# Reshaping a nanobody against ClpS

A phenylalanine near the start of a helix, just past an aspartate-bearing loop, is the most distinctive residue on one face of the Bacteroidota Clp protease adaptor ClpS, the target of this study.

Target sequence: MIFYNSIKDYENPKRQYEEEVLVLEDTDDVYKLIVHNDDVHTFDYVIDSLVEICKHTLEQAEQCTILIHYKGKCTVKTGSMELLKPMHEKLISRELTSEIV

Starting nanobody (VHH): EVQLVESGGGVVQPGGSLRLSCAASGFLFGAYALSWVRQAPGKGPEWVSWIFAVLGTTFYADSVKGRFTISRDNSKNTLYLQMNSLRPEDTALYYCARDGPMSGRRPLGYSSQGTLVTVSS

Predicted complex (target, then binder):
């Protein structure tokens, strides 16, 4: 009885785990959370909000804040509506201008 | 307590140079964007330059681009402004601030008292 090819694929949990993670990420990544520039807030206010709400590192938050200032907007997170909606609502409660697209 | 103390102002002839320093204490210096602001006699405040903490990206008002250079030394908790090719319209009270405006609004938070720069012949 020769079964080594089929059994080997089923018995590799690292390969199966990596394939399952990739499939989940492909099916869930459909939306972008965008923050727009405004005339009200400072750099530190925006940076602190992105770190606290969107879980940015300081480097990510600073980079997005630079883009918002220079280009007028930045995509601050991508993902499912379930992920982005609470972030969007918190950004709005901080009077930042955000949208999900 | 947060403190920002500036120095280096003075009187200089047109075309001259000055270097301003701003010593900071009482906060994690390397975590904050920093800026230089000036206020000329009879005018409102003008943000002249910004420097970001992590990436070190710098920005300048159009009025000073090519002439002024902002820098920071995180090991000394000191912010600098090198001002070259000075003009009489650069005459102002210069101060440093923690934070900066997204669209040129006034700073919120901590700023220094200021050092006078006078450019005249």
């Amino acid at each position: 009885m020769i079964f080594y090819n089929s059994i080997k694929d089923y018995e590799n949990p690292k390969r199966q785990y990596e394939e399952e993670v990739l499939v989940l990420e492909d099916t869930d990544d459909v939306y972008k959370l965008i923050v727009h520039n405004d005339d009200v807030h400072t750099f530190d206010y925006v940076i602190d909000s992105l770190v606290e709400i969107c879980k940015h590192t300081l480097e990510q938050a600073e980079q997005c804040t630079i883009l918002i200032h220079y280009k007028g907007k930045c995509t601050v997170k991508t993902g499912s509506m379930e992920l982005l909606k609470p972030m969007h609502e918190k950004l709005i409660s901080r009077e930042l201008t955000s949208e999900i697209v | 307590e947060v403190q920002l103390v500036e120095s280096g102002g003075g009187v200089v002839q047109p075309g001259g140079s000055l270097r301003l320093s701003c010593a900071a204490s009482g906060f994690l210096f390397g975590a904050y964007a920093l800026s230089w602001v000036r206020q000329a006699p009879g005018k409102g405040p003008e943000w002249v330059s910004w420097i970001f903490a992590v990436l070190g990206t710098t920005f300048y008002a159009d009025s000073v681009k090519g002439r002024f250079t902002i820098s920071r030394d995180n090991s000394k908790n000191t912010l600098y402004l090198q001002m070259n090719s000075l003009r009489p319209e650069d005459t102002a009270l210069y101060y440093c601030a923690r934070d900066g405006p997204m669209s040129g609004r006034r700073p919120l938070g901590y700023s220094s008292q200021g050092t006078l720069v006078t450019v005249s012949s």

All structures were modelled, and every binding outcome was predicted from them, not measured. Residues are numbered sequentially along each chain, not by an antibody scheme, and CDR1 to CDR3 are the nanobody's variable loops.

## Trial 1: F59I + M102D

The binder's F59, just after CDR2, became isoleucine, and M102 in CDR3 became aspartate. Their original contacts were unknown, because the starting design could not be placed reliably on ClpS. When it came to this pair, predicted binding got worse. The variant's placement was also uncertain, leaving the decline unexplained.

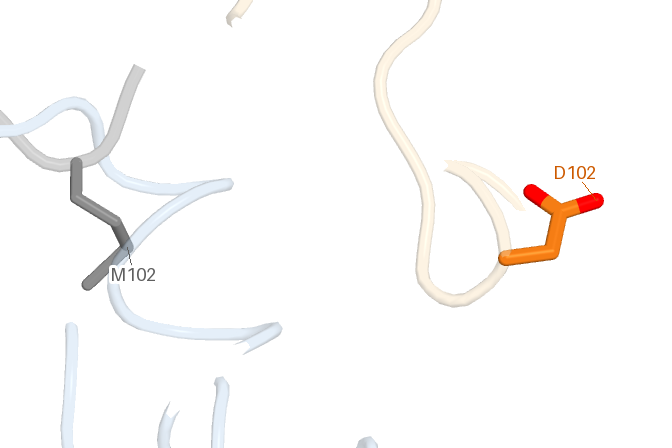
M102D, with the old binder laid onto the new pose, the old side chain gray and the new orange; target residues, blue in close-ups, are too distant to appear. Here and below, any dashes link polar atoms that lie close in one sampled model; the text goes by what most predictions agree on, which may be fewer bonds.

## Trial 2: F52K + D99R

Positive charges replaced the starting design's F52 in CDR2 and D99 in CDR3, neither with known partners. With these installed, the nanobody was predicted to be an inferior binder. No dependable pose emerged, despite the target's many acidic residues.

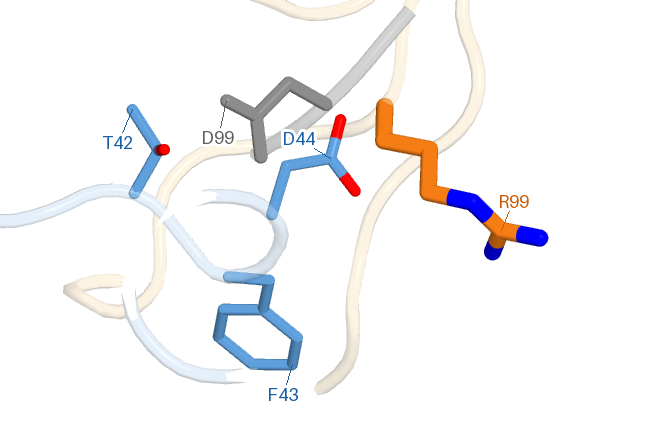
D99R beside target residues T42, F43 and D44.

## Trial 3: Y32E + V54T + F59W

These replacements put an acid in CDR1, a hydroxyl in CDR2 and a larger ring at binder position 59. With them, the modelled complex seemed more loosely bound than the start. Its geometry was too uncertain to suggest why.

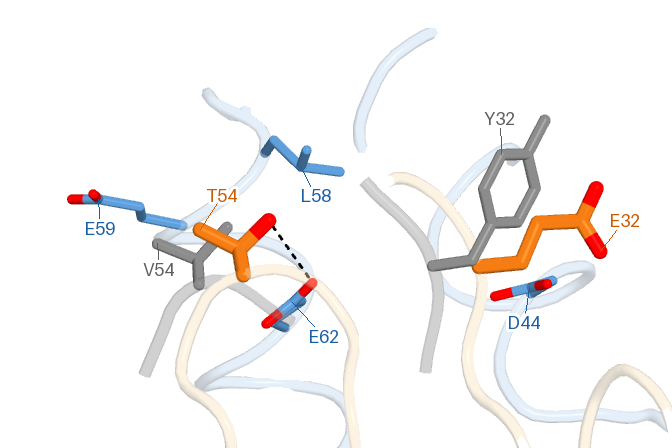
V54T and Y32E with target residues D44, L58, E59 and E62.

## Trial 4: F52V + D99N

The binder's F52 lost its ring and D99 its charge. If tested, this variant was expected to come out behind the starting design. Neither offered trustworthy contacts to compare.

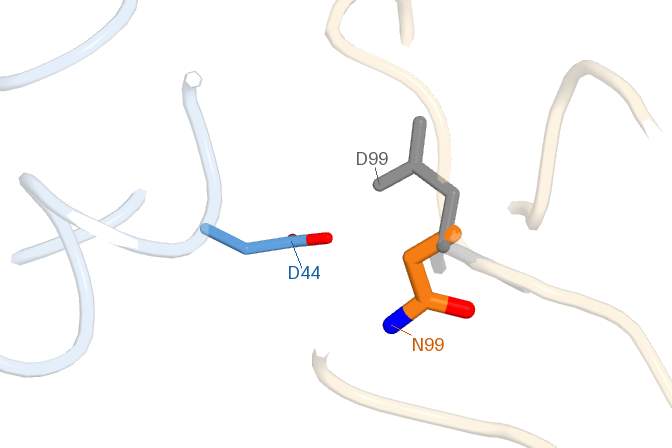
D99N near target D44, with the old binder laid onto the new pose.

## Trial 5: L55G + P101I

The binder's L55 in CDR2 lost its side chain, and the rigid P101 in CDR3 became isoleucine. For this pair, computed binding got worse. Both replacements could have loosened their loops, but without a settled pose that remained conjecture.

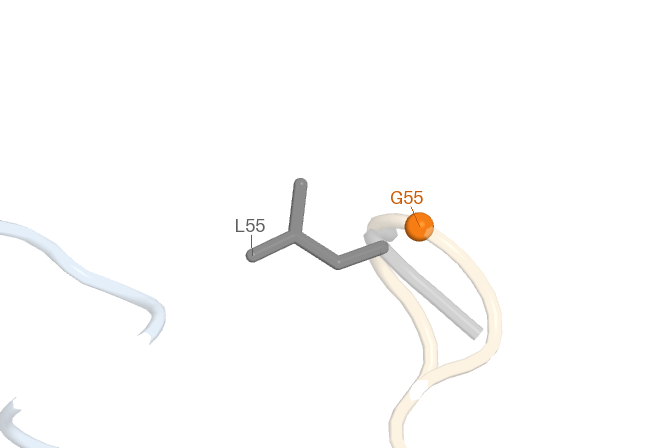
L55G, with the old binder laid onto the new pose and no target residue near enough to draw.

## Trial 6: Y32R + A33Q

Long polar side chains replaced the CDR1 neighbours Y32 and A33. With these installed, the nanobody was predicted to be a roughly equivalent binder. Its position on ClpS stayed unresolved, and the start remained the best design so far.

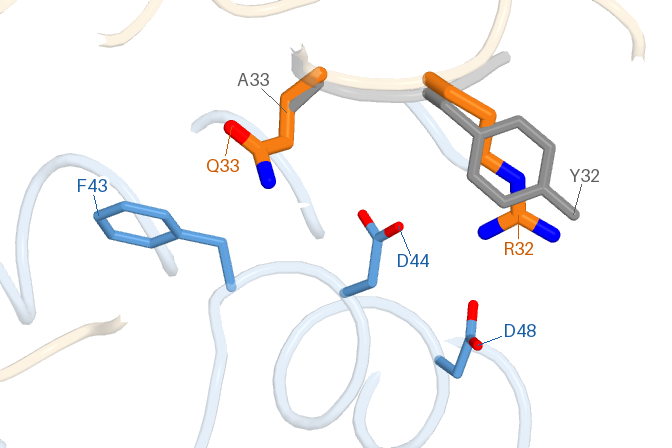
Y32R and A33Q with target residues F43, D44 and D48.

## Trial 7: Y32H + A33T + G100V

The same CDR1 pair became histidine and threonine, while G100 in CDR3 became valine. With these replacements, the modelled complex seemed more tightly bound, and it became the best design so far.

A credible pose now appeared. The binder's T33 hydrogen-bonded to target D44 through both backbone and side chain, while H32 only grazed that aspartate. Binder V100 lay against target F43, and their backbones formed a hydrogen bond. A short hydroxyl beside the acid and a hydrophobic group beside the ring plausibly anchored the loops, though no replacement could be credited alone.

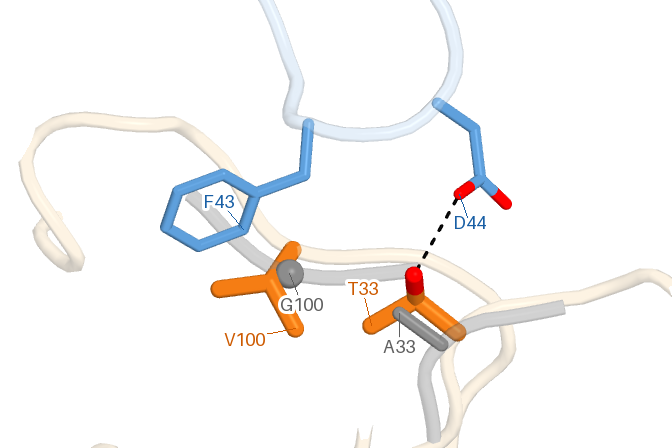
G100V and A33T with target residues F43 and D44.

## Trial 8: T33A + P101S

The binder's T33, bonded to target D44, reverted to alanine. Its P101, which brushed target H41, T42 and F43, became serine. If tested, this variant was expected to fall behind the best design so far. The pose became uncertain again, perhaps through loss of the threonine hydroxyl, the proline's stiffness or both.

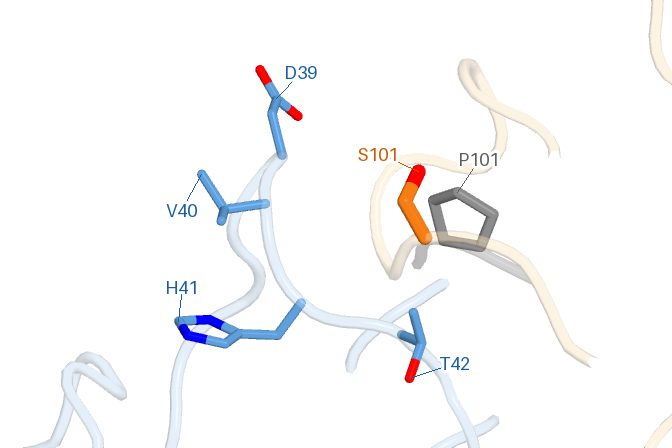
P101S, laid onto the earlier design's pose, with target residues D39, V40, H41 and T42.

## Trial 9: T33R + S103K

Basic residues replaced binder T33, the partner of target D44, and binder S103, which rested on target D39. Here, predicted binding got much worse. No reliable placement survived. Although the charges were complementary, the long side chains may not have fitted where short ones had.

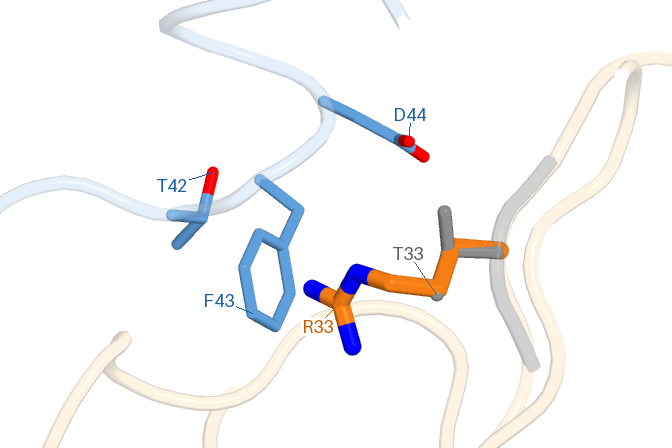
T33R, laid onto the earlier design's pose, with target residues T42, F43 and D44.

## Trial 10: T33K + M102S

Lysine replaced binder T33 beside target D44. Serine replaced binder M102, which had nestled among target N37, H41, F43, V46 and I68. With these installed, the nanobody was predicted to be an inferior binder. It could no longer be positioned with confidence. Serine probably left a largely hydrophobic pocket unfilled, although losing the threonine could also have been responsible.

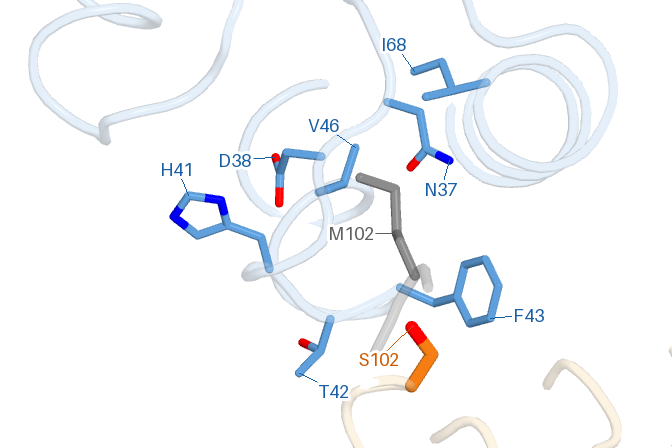
M102S, laid onto the earlier design's pose, with target residues including N37, H41, F43, V46 and I68.

## Trial 11: V100T + R105K

In CDR3, V100 lay against target F43, and R105 formed a salt bridge with target D39. With threonine and lysine in their places, the modelled complex seemed about as tightly bound, and the trial 7 design was kept.

Binder T100, similar in shape to valine, preserved the packing and backbone bond. Binder K105 only skimmed target D39, while binder H32 gained a hydrogen bond to target D44, possibly offsetting the lost salt bridge.

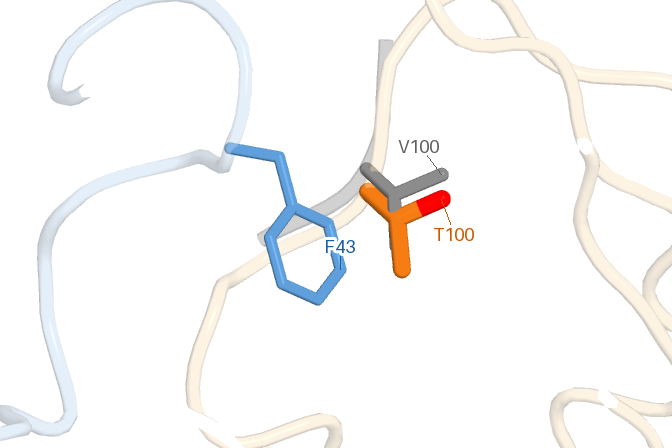
V100T beside target F43.

## Trial 12: F59N + V100M

Asparagine replaced binder F59, which leaned on target I66 and Y70, and methionine replaced binder V100 against target F43. If tested, this variant was expected to come out far ahead, and it became the best design so far.

Binder M100 kept the packing and backbone bond with target F43, whereas binder N59 scarcely reached target I66. The binder's W50 now met target Y70, its L55 met target L58, and its T57 hydrogen-bonded to target E62. Backbone bonds from binder V54 and L55 to that glutamate disappeared, as did L55's contact with target Q63. Removing the ring may have let CDR2 resettle, or methionine may have covered the target phenylalanine better; the trial did not separate these.

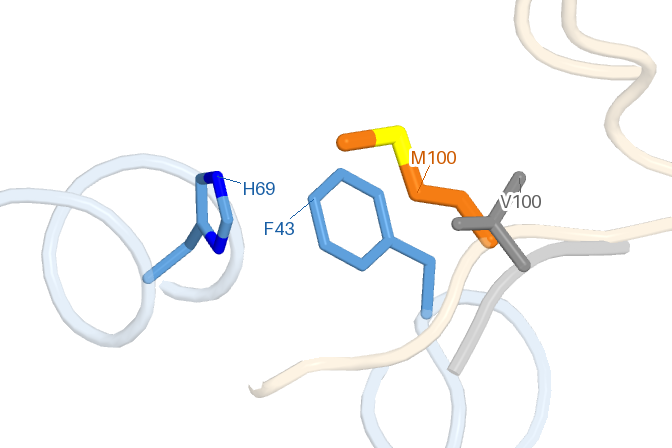
V100M with target residues F43 and H69.

## Trial 13: N59V + M102L

Valine replaced binder N59, at the fringe of target I66. Leucine replaced binder M102, then surrounded by target H41, T42, F43, V46, T65, I68 and H69. When it came to this pair, predicted binding got better, and both replacements were carried forward.

Binder V59 lightly touched target I66 and Y70. Binder L102 fitted against target N37, F43, V46 and I68, retaining backbone bonds to target H41 and H69. A backbone bond to target N37 now came from binder S103 instead of position 102. Leucine, less flexible than methionine, may have filled the pocket at lower entropic cost, though valine might also have suited its nonpolar neighbours.

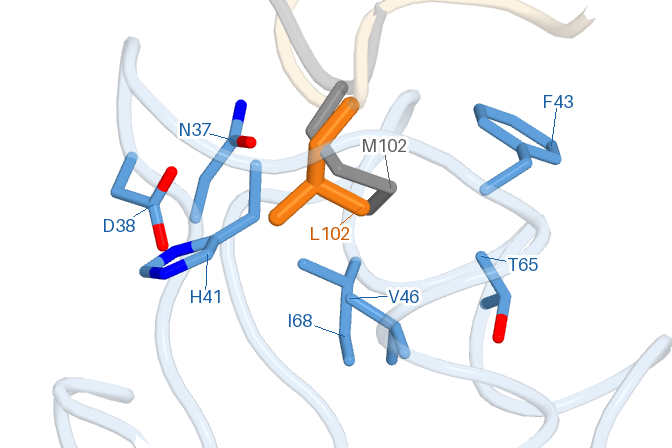
M102L among target residues including N37, H41, F43, V46 and I68.

## Trial 14: H32Y + P101G + L102M

The binder's H32, grazing target D44, and its pocket-filling L102 returned to their starting identities. Glycine replaced binder P101, which lightly touched target H41, T42, F43 and H69. With these installed, the nanobody was predicted to be a markedly inferior binder.

Local contacts changed little, but binder W50 left target Y70, and binder D99 and R106 lost hydrogen bonds to target T42 and V40, respectively. Glycine may have slackened CDR3, although the two reversions could have contributed.

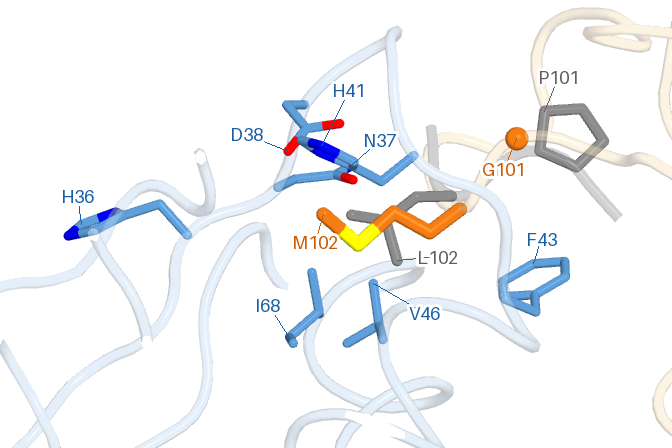
L102M and P101G with target residues including N37, D38, H41, F43, V46 and I68.

## Trial 15: W50V + R105E

The binder's W50, at the edge of CDR2, spanned target F43, H69 and Y70, while its R105 paired with target D39. With valine and glutamate there, the modelled complex seemed far more loosely bound.

Neither new residue held a lasting contact. Binder V59 settled onto target Y70, but binder L55, L102 and S103 lost interactions with target L58, V46 and N37, respectively. Valine was probably too small to reach the aromatic patch, and glutamate was likely repelled by the acidic loop.

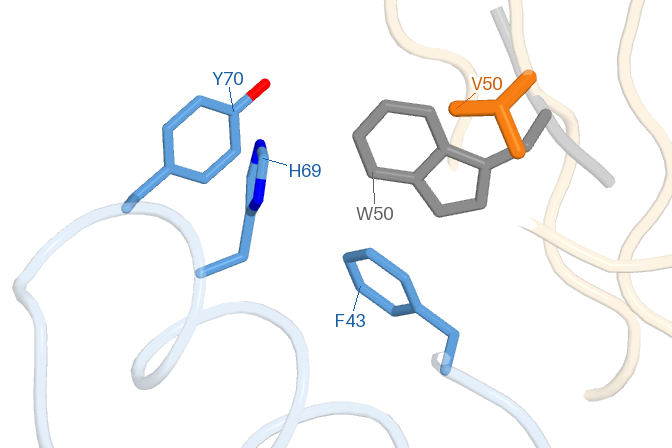
W50V with target residues F43, H69 and Y70.

## Trial 16: W50Y + L55N

Tyrosine replaced binder W50 on that aromatic patch, and asparagine replaced binder L55, which lay along target L58, E59 and E62. If tested, this variant was expected to finish far behind the best design so far.

Binder Y50 packed only against target F43, and binder N55 only against target E59. Hydrogen bonds from binder T57 to target E62 and from binder R106 to target V40 also vanished. Both new side chains offered less nonpolar surface, a likely cause of the decline.

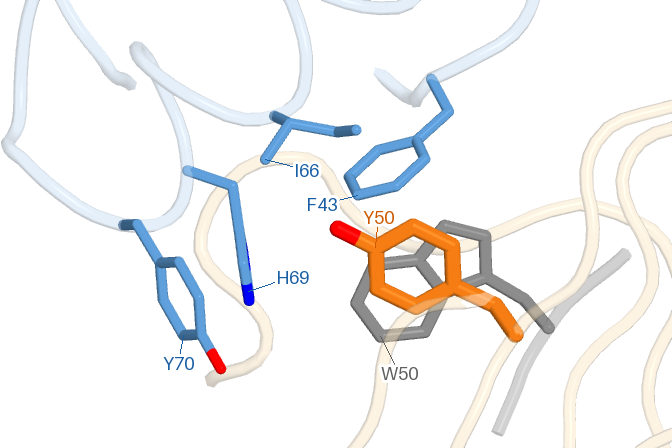
W50Y with target residues F43, I66, H69 and Y70.

## Trial 17: T57H + L102H

Histidines replaced binder T57, bonded to target E62, and binder L102, seated in the pocket. For this pair, computed binding got much worse.

The pose shifted. Binder H102 sat against target V40 and H41, bonding to the V40 backbone, away from the hydrophobic lining. Binder H57 reached target I66 and hydrogen-bonded to target Y70. CDR2 gained other contacts too, but binder W50 and L55 parted from target Y70 and L58. The new interactions apparently could not make up for the vacated pocket and lost packing.

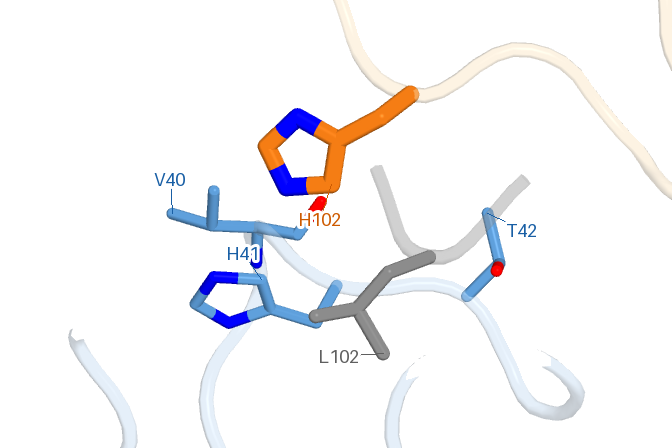
L102H with target residues V40, H41 and T42, the old binder laid onto the new pose.

## Trial 18: A31H + L55I + S103T

Binder A31 grazed target D44, binder L55 lay along target L58, E59 and E62, and binder S103 hydrogen-bonded to target N37 and D39. With histidine, isoleucine and threonine installed, the nanobody was predicted to be a much poorer binder.

Binder H31 remained peripheral, and I55 no longer packed against target E62. Binder T103 touched target D38 and D39 without serine's hydrogen bonds, and binder R106 lost its bond to target V40. Isoleucine and threonine both branch next to the backbone, which may have disturbed closely fitted loops despite their conservative chemistry.

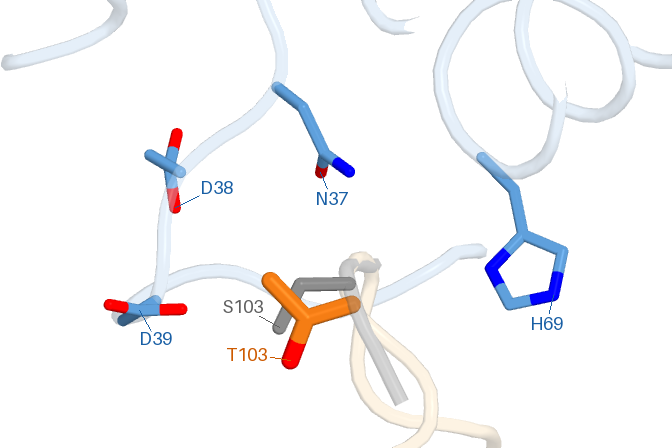
S103T with target residues N37, D38, D39 and H69.

## Trial 19: L102W + S103D

Tryptophan replaced binder L102 in the pocket, and aspartate replaced binder S103, the partner of target N37 and D39. With these replacements, the modelled complex seemed far more loosely bound.

Binder W102 spread across the target loop from N37 to H41 and still met F43 and V46, but lost target I68 and the backbone bonds to H41 and H69. Binder D103 hardly touched target D39, binder R105 lost its salt bridge, and CDR2's contacts rearranged. Excess bulk and repulsion between acids were both plausible causes.

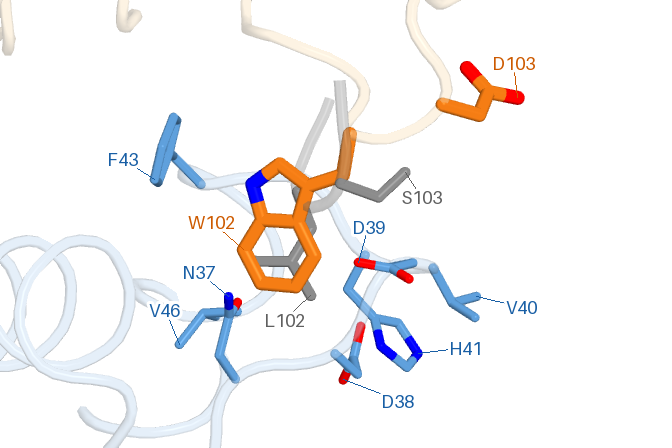
L102W and S103D with target residues including N37, D39, H41, F43 and V46.

## The final design

The best design overall came from trial 13: EVQLVESGGGVVQPGGSLRLSCAASGFLFGAHTLSWVRQAPGKGPEWVSWIFAVLGTTVYADSVKGRFTISRDNSKNTLYLQMNSLRPEDTALYYCARDMPLSGRRPLGYSSQGTLVTVSS

It carried Y32H + A33T + F59V + G100M + M102L relative to the start, had a confidently modelled interface, and was predicted to bind far better.

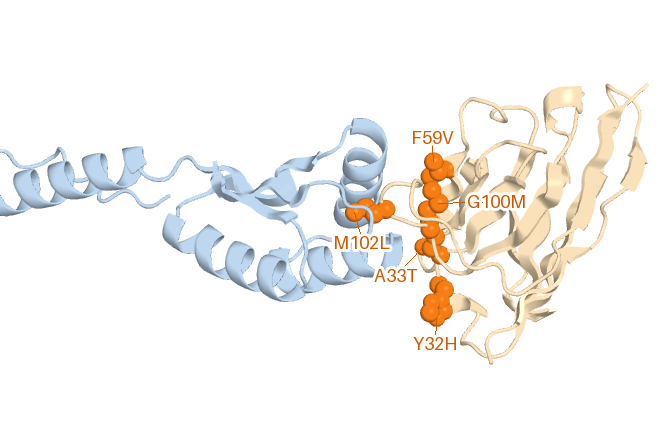
The whole final complex, with the target pale blue, the binder pale orange and side chains that differ from the start as orange spheres.

## What ClpS wants from a binder

Because replacements always came in groups, preferences at single positions remain inferences. The predictions favored a hydrophobic collar around target F43, built from binder W50, F52, M100 and L102. Position 50 did best with tryptophan, broad enough to reach target H69 and Y70 too. Position 102 suited a medium aliphatic side chain against target V46 and I68. Binder V54 and L55 extended the nonpolar contact to target L58, while position 59 needed no aromatic ring.

Around this core, the predictions favored short hydroxyl side chains facing acids: binder T33 at target D44, binder T57 at target E62, and binder S103 at target D39, which also paired with binder R105. CDR3 was further held by backbone bonds to target H41 and F43, by R106 bonding to target V40, and by D99 bonding to target T42 and the adjoining backbone, despite the like charge of target D44 nearby.

The predictions disfavored designs with alanine or long basic residues at binder position 33, smaller residues at 50, asparagine or isoleucine at 55, flexible substitutes for P101, polar or bulky residues at 102, threonine at 103, or acids at 103 or 105 facing the target's aspartate loop.